# Nanobody variants against a Romboutsia MarR-family regulator

The target was a MarR-family DNA-binding transcriptional regulator from Romboutsia, possibly a single domain of it.

Target sequence: MEFELVNRYKTEINKDFRKYAESVLKEYGFTVANLKYLFIIERNQGINLNEIATELNIDKAMVTRGIKKLVDLGYVNKNQDENDTRAYKLTLSDKGNQILNSLRGIFKEWFDKVTHDFSDEERTIYIKLMKKVYENRVYKS

Starting nanobody, numbered sequentially along the chain: QLQLVESGGGLVQAGGSMRLSCAASRNVKFMSMGWHRQAPGKQRELVAKIIFNMILYADSVKGRFTISRDNTKNTVYLQMNSLKVEDTAVYYCAALDFLEIKRYWGQGTQVTVSS

Co-folded model of the target and the binder:
């Protein structure tokens, strides 16, 4: 009963955030799928298309198409790989960095809304318990 | 419940300038705010929008129009320079509230550019 309730709450909360996030990204001309590419590039400046496909375990053709859209929108720079002139290294443009910073602020607004009735004590405890669950995860990468 | 009230429209000669204002009835800091316009017999089109610190312009107005906001006054502005007859339209203020996933519109203000 407790696990089933916790799992249901987690599922519905994630769905709520996804709906919010998709609405925000649509105004920027983005999909949630494209957001994954931006985060992996942010963490791994200079990453290439093959590495993204491997990291996300998806088809390279899908990655190529998604990255092309992000380049066309001005969020991602392609730089020729000096060791392989047919390959490109990917970095975030200034516009790409700005959108990720803006999204963090806007996503915090959602979090503040759904936790609006937390006391400071409740907020501290919530974060502490989430951290414990995270640290106890069975499959660590 | 968000109310948007435009002001600043009117008649202006081609090559002239005009500033539109949009007063919001509550805090719009975290909303997508923008201006759209509708010329007679045409579809309403995006002119400019501002989302946090990101600004987007329609190609037809780039370099001539500037969108800005004053969050202390809950007001969004459109500075229109080098106006052309083709800019003649009703200009609408728009807001998208991401928490409600709801778009709000003002009543519009007429901008007429005479040759």
């Amino acid at each position: 009963m407790e696990f089933e309730l916790v799992n249901r709450y987690k599922t519905e909360i994630n769905k709520d955030f996804r709906k919010y996030a998709e609405s925000v990204l649509k105004e920027y001309g983005f999909t949630v799928a494209n957001l994954k590419y931006l985060f992996i590039i942010e963490r791994n400046q200079g990453i290439n298309l093959n590495e993204i496909a491997t990291e996300l375990n998806i088809d390279k053709a899908m990655v190529t198409r998604g990255i092309k859209k992000l380049v066309d929108l001005g969020y991602v720079n392609k730089n020729q790989d000096e060791n392989d002139t047919r390959a490109y290294k990917l970095t975030l443009s200034d516009k790409g960095n700005q959108i990720l910073n803006s999204l963090r602020g806007i996503f915090k607004e959602w979090f503040d809304k759904v936790t609006h009735d937390f006391s400071d004590e409740e907020r501290t405890i919530y974060i502490k318990l989430m951290k414990k669950v995270y640290e106890n995860r069975v499959y660590k990468s | 419940q968000l109310q948007l009230v435009e002001s600043g429209g009117g008649l202006v000669q081609a090559g002239g300038s005009m500033r539109l204002s949009c007063a919001a009835s509550r805090n719009v800091k975290f909303m997508s705010m923008g201006w759209h316009r509708q010329a007679p017999g045409k579809q309403r089109e995006l002119v400019a929008k501002i989302i946090f610190n990101m600004i987007l312009y329609a190609d037809s107005v780039k370099g001539r129009f500037t969108i800005s906001r004053d969050n202390t006054k809950n007001t969004v502005y459109l500075q229109m320079n080098s106006l052309k007859v083709e800019d003649t339209a009703v200009y609408y203020c728009a807001a998208l509230d991401f928490l409600e996933i709801k778009r709000y519109w003002g009543q519009g203000t007429q901008v007429t550019v005479s040759s």

All structures and outcomes here were predicted computationally, and none was tested in the laboratory.

## CDR1 and CDR3 near target Y20 and E109

The first variant combined two binder mutations, F to Y at position 30 and L to D at position 99, and scored below the starting design. In CDR1, F30 had rested against target E109, while L99 in CDR3 had lain against target Y20 and K113. The variant could not be placed reliably on the target. A short, charged aspartate may have been a poor partner for the Y20 ring even with a lysine nearby, but the two mutations were not separated. The starting design remained the current lead.

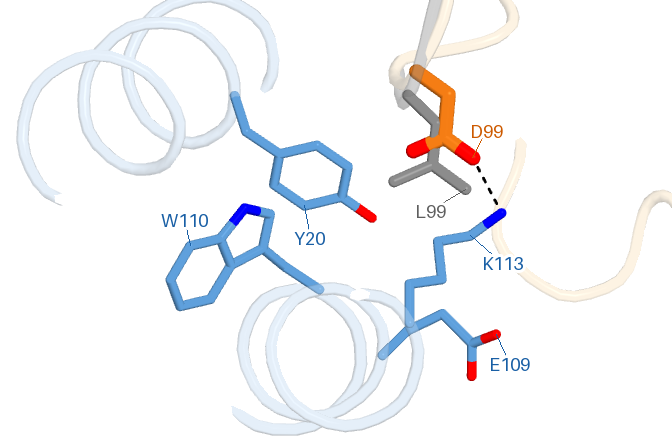
L to D at binder position 99, with the old side chain in gray, the new one in orange and target Y20, E109, W110 and K113 in blue. Here and below, any dashes link polar atoms that lie close in one sampled model; a bond that most other predictions lack is treated as absent in the text.

Changing F to I at position 98 gave a variant that scored far below the current lead. This CDR3 phenylalanine had spanned target Y20, S23, V24 and E27, along one face of a helix. With isoleucine, no dependable binding arrangement emerged. The smaller, branched side chain probably could not cover successive helical turns as a flat ring did.

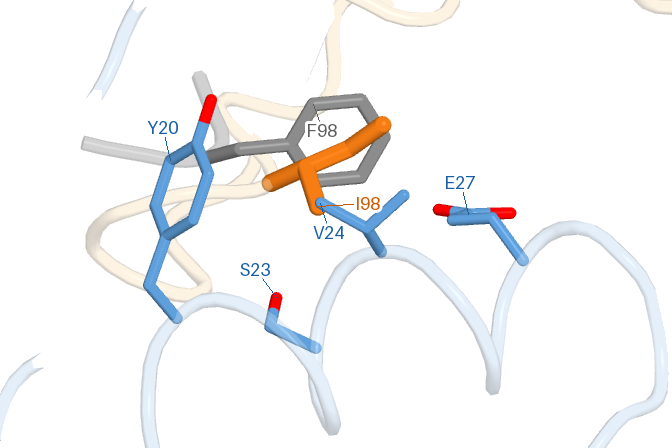
F to I at binder position 98, laid onto the earlier design's pose, beside target Y20, S23, V24 and E27.

## Polar contacts with target S102 and E27

With N to D at position 53, in CDR2, the design scored about level with the current lead. Aspartate is close to asparagine in shape and can accept a hydrogen bond from a hydroxyl, and it kept the bond to target S102. Binder F30 also picked up contacts with target G105 and I106, without evident benefit. The mutation was not carried forward.

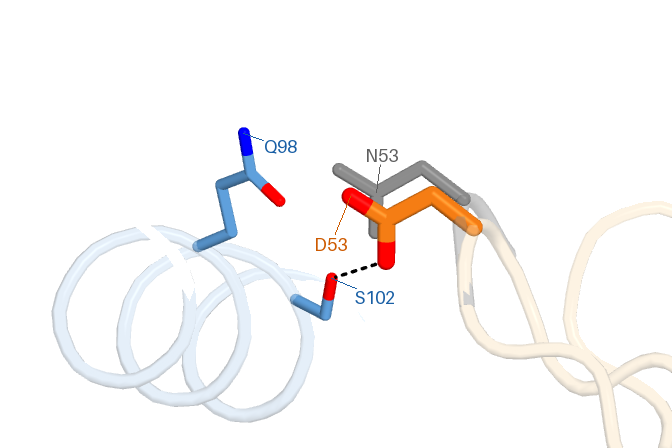
N to D at binder position 53, with target Q98 and S102.

R to L at position 103 put the next variant far below the current lead. The CDR3 arginine had formed a salt bridge with target E27, which also paired with binder K49. Leucine has neither the charge nor the reach for that role, and the variant's position on the target was uncertain. This suggested that K49 alone was not a sufficient partner for the glutamate.

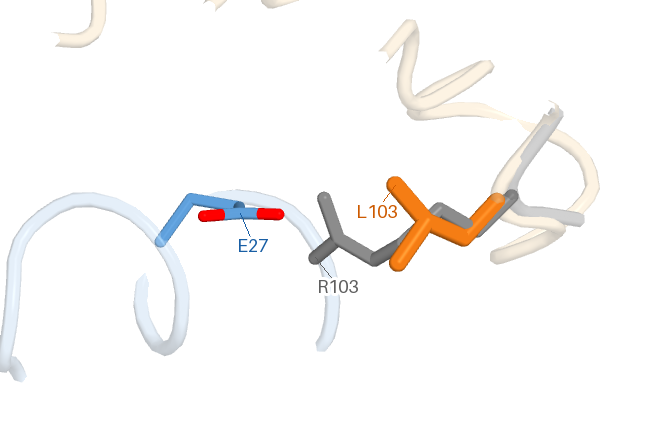
R to L at binder position 103, laid onto the earlier design's pose, with target E27.

## Nonpolar side chains of CDR2 and CDR3

A variant pairing I to L at position 51 with F to V at position 98 scored below the current lead. Binder I51, in CDR2, had sat against target E27 and Y28, next to the helical surface covered by binder F98. The modelled complex was too uncertain to show new contacts. Losing the ring at 98 was a plausible cause, given the earlier isoleucine result, though the contacts did not explain why this drop was smaller.

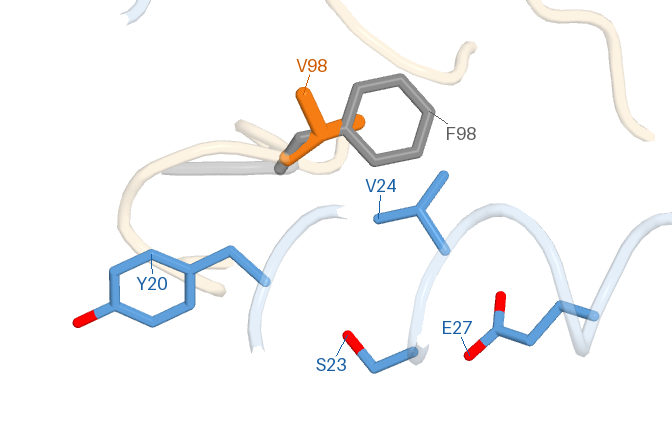
F to V at binder position 98, with target Y20, S23, V24 and E27.

L to F at position 99 scored above the current lead. The phenylalanine kept leucine's contacts with target Y20 and K113 and extended to E109 and W110, while neighboring binder F98 gained a contact with target I106. The larger ring probably fitted better among the target's aromatic residues and the aliphatic stems of its charged side chains. This variant became the current lead.

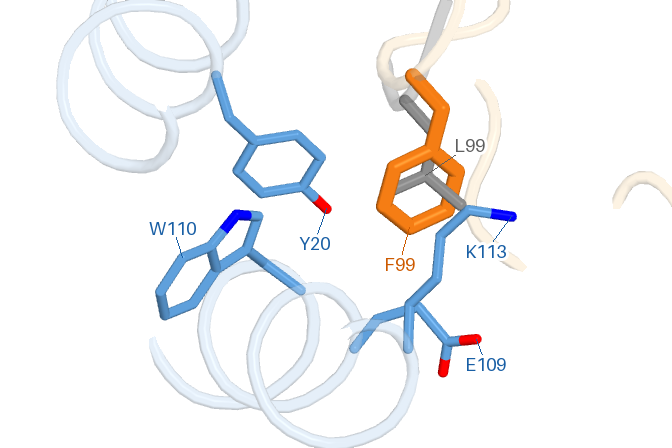
L to F at binder position 99, among target Y20, E109, W110 and K113.

Two CDR2 mutations came next, I to P at position 55 and L to M at position 56, and together they scored above the current lead. Neither original residue had touched the target consistently. P55 still did not, but the flexible M56 reached target Y28, and binder N53 loosened its contact with target S102. Proline may have restrained the backbone usefully, or methionine may have added helpful packing; neither was tried alone. Both joined F99 in the current lead.

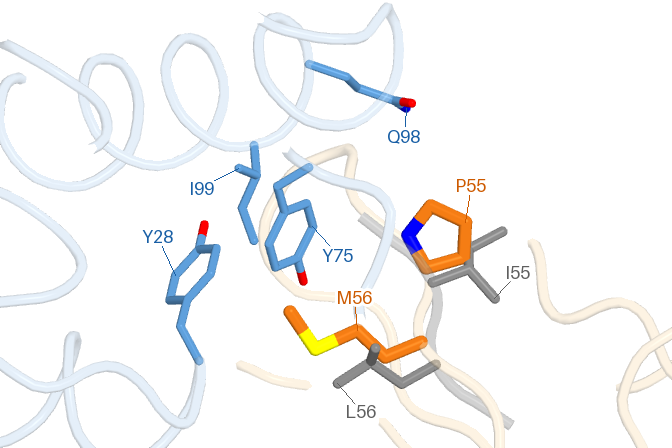
I to P at binder position 55 and L to M at position 56, with target Y28, Y75, Q98 and I99.

## The target helix from Y20 to Y28

Combining S to M at position 32 with I to V at position 51 left the design far below the current lead. S32, in CDR1, had hydrogen-bonded to target E27, whereas methionine only leaned against it. Binder I51 had touched target E27 and Y28 and made a backbone hydrogen bond with S102. The shorter V51 contacted only Y28, with a backbone hydrogen bond there instead, and binder F98 lost target I106. Replacing a polar partner of E27 with a nonpolar one may have been costly, but either mutation could have caused the drop.

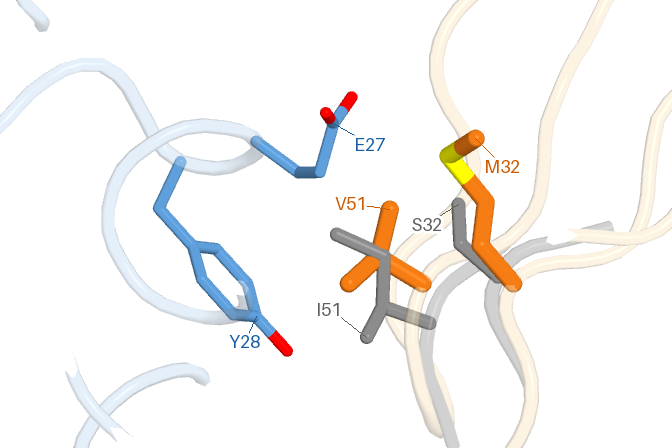
S to M at binder position 32 and I to V at position 51, with target E27 and Y28.

The variant with F to Y at position 98 scored far below the current lead. F98 had been nestled against target Y20, S23, V24, E27 and I106, and adding a hydroxyl left no trustworthy placement of the binder. The site may have lacked either room or a hydrogen-bond partner for that group, so an aromatic ring alone did not appear sufficient.

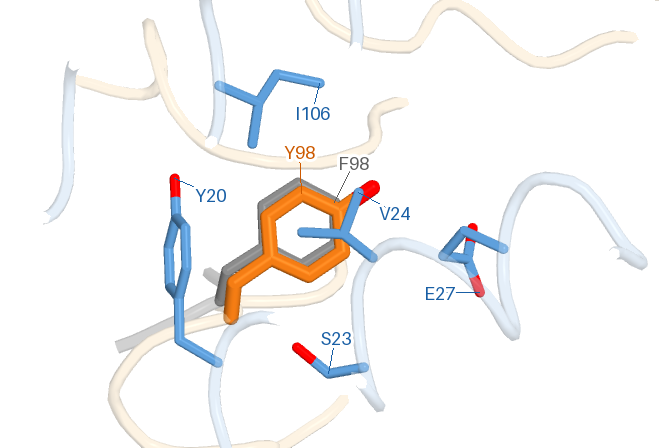
F to Y at binder position 98, with target Y20, S23, V24, E27 and I106.

F to I at position 98 was then tried in the presence of P55, M56 and F99, and it scored far below the current lead. Without the ring that had linked the target's Y20 helix to I106, the prediction again settled on no clear arrangement. The phenylalanine next door at 99 apparently could not compensate, and F98 stayed.

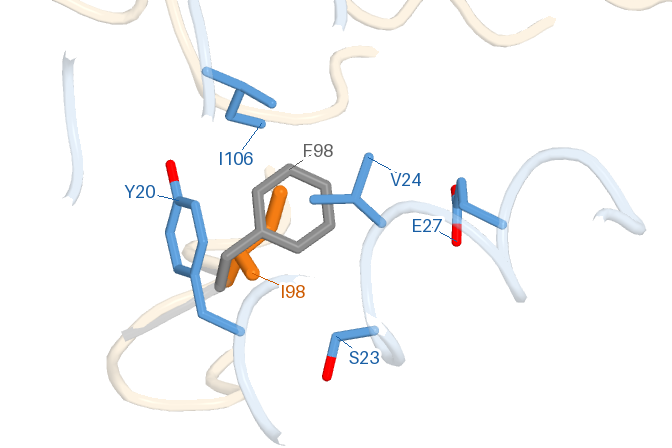
F to I at binder position 98, with target Y20, S23, V24, E27 and I106.

## CDR1 and CDR2 along target K95 to E109

Repeating N to D at position 53 on the current lead left the score essentially unchanged. By this stage the asparagine only grazed target Q98 and S102, and aspartate restored a hydrogen bond to S102. Such a bond may gain little when it replaces bonds to water, which would fit the neutral result in both backgrounds. N53 was retained.

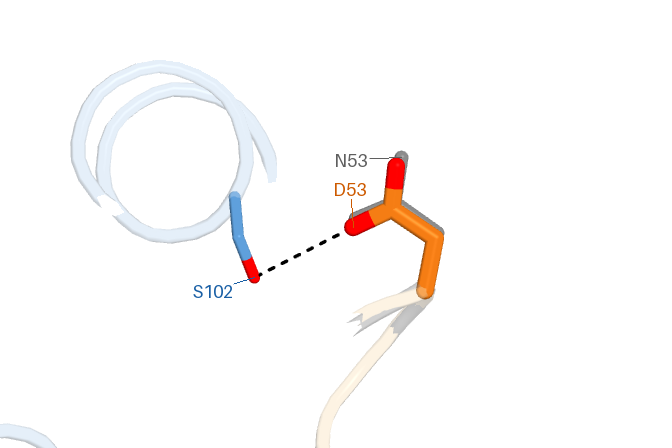
N to D at binder position 53, beside target S102.

F to W at position 30 scored on a par with the current lead. F30 had lain against target I106 and E109. Tryptophan kept both, reached G105 and added a hydrogen bond to E109. The site evidently had room for a larger ring, but the contacts did not explain the lack of a gain. The mutation was not kept.

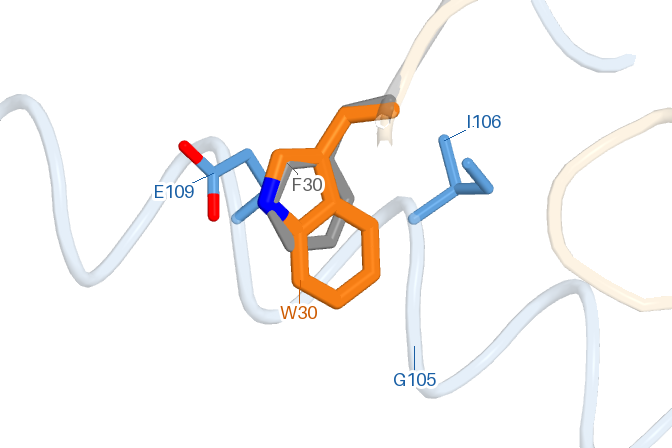
F to W at binder position 30, with target G105, I106 and E109.

After I to W at position 51, the design scored far below the current lead. Isoleucine had fitted against target E27 and Y28 while making a backbone hydrogen bond with S102, connecting two helical stretches of the target. The tryptophan variant yielded no reliable complex. Its bulky indole probably did not fit in that space.

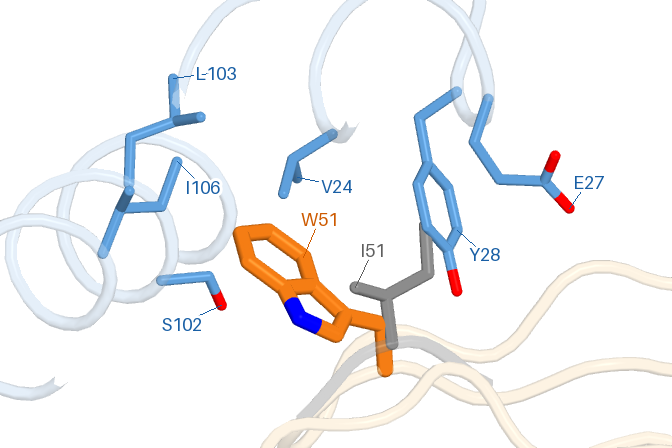
I to W at binder position 51, with target V24, E27, Y28, S102, L103 and I106.

A variant carrying M to V at position 54 scored about the same as the current lead. The CDR2 methionine had stretched along target K95, Q98 and I99, and the shorter valine held on to Q98 and I99. The contact with K95 therefore seemed to contribute little. M54 remained in place.

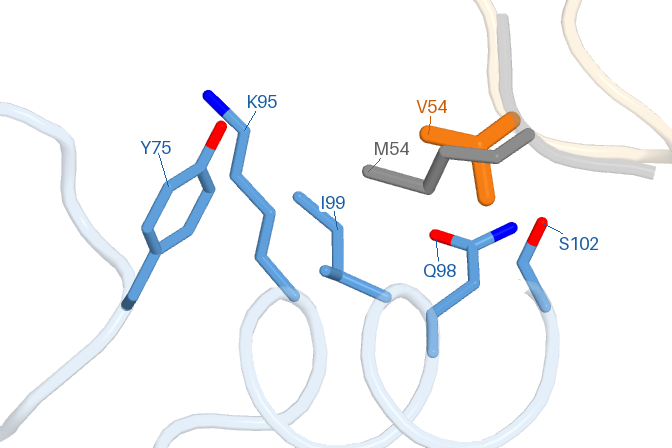
M to V at binder position 54, with target Y75, K95, Q98, I99 and S102.

F to L at position 52 lifted the design above the current lead. The CDR2 phenylalanine had touched target S102 and I106, and leucine kept these and added G105. Binder I51 gained target I106, and binder M54 gained target S102. Because glycine leaves a shallow hollow on a helix, the smaller leucine may have let the loop settle closer. The gain came even though binder M56 lost target Y28 and binder framework residue K62 approached the similarly charged target K95. The mutation was kept.

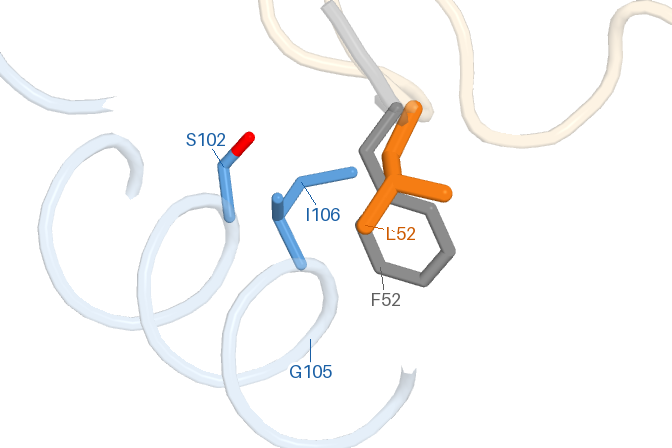
F to L at binder position 52, with target S102, G105 and I106.

## The interface as a whole

The best design overall carried L52, P55, M56 and F99. It scored far above the starting design, and its interface was predicted with moderate confidence.

Final sequence: QLQLVESGGGLVQAGGSMRLSCAASRNVKFMSMGWHRQAPGKQRELVAKIILNMPMYADSVKGRFTISRDNTKNTVYLQMNSLKVEDTAVYYCAALDFFEIKRYWGQGTQVTVSS

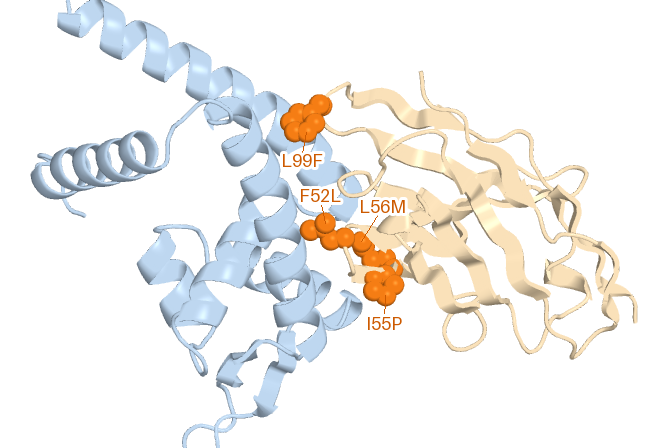
The whole final complex, with the target in pale blue, the binder in pale orange and the side chains that differ from the start as orange spheres.

The predictions favored a binder with phenylalanines at both 98 and 99. F98 covered the target helix from Y20 to E27 and reached I106, while F99 lay among target Y20, E109, W110 and K113. They also favored polar partners around target E27: salt bridges from binder R103 and K49, and a hydrogen bond from S32. Of these partners, only R103 was tested alone. Binder L96 and I101 added packing on the same helix but were never varied.

In CDR2, the predictions preferred medium-sized aliphatic residues, with I51 against target E27, Y28 and I106, and L52 over target S102, G105 and I106. Binder P55 and M56 were favored as a pair. There was more latitude elsewhere in the binder, where F or W at 30, N or D at 53, and M or V at 54 scored alike.

The mutations the predictions most clearly disfavored were isoleucine or tyrosine at 98, leucine at 103 and tryptophan at 51. Aspartate at 99, valine at 98 and methionine at 32 also looked worth avoiding, although each was seen only alongside another mutation.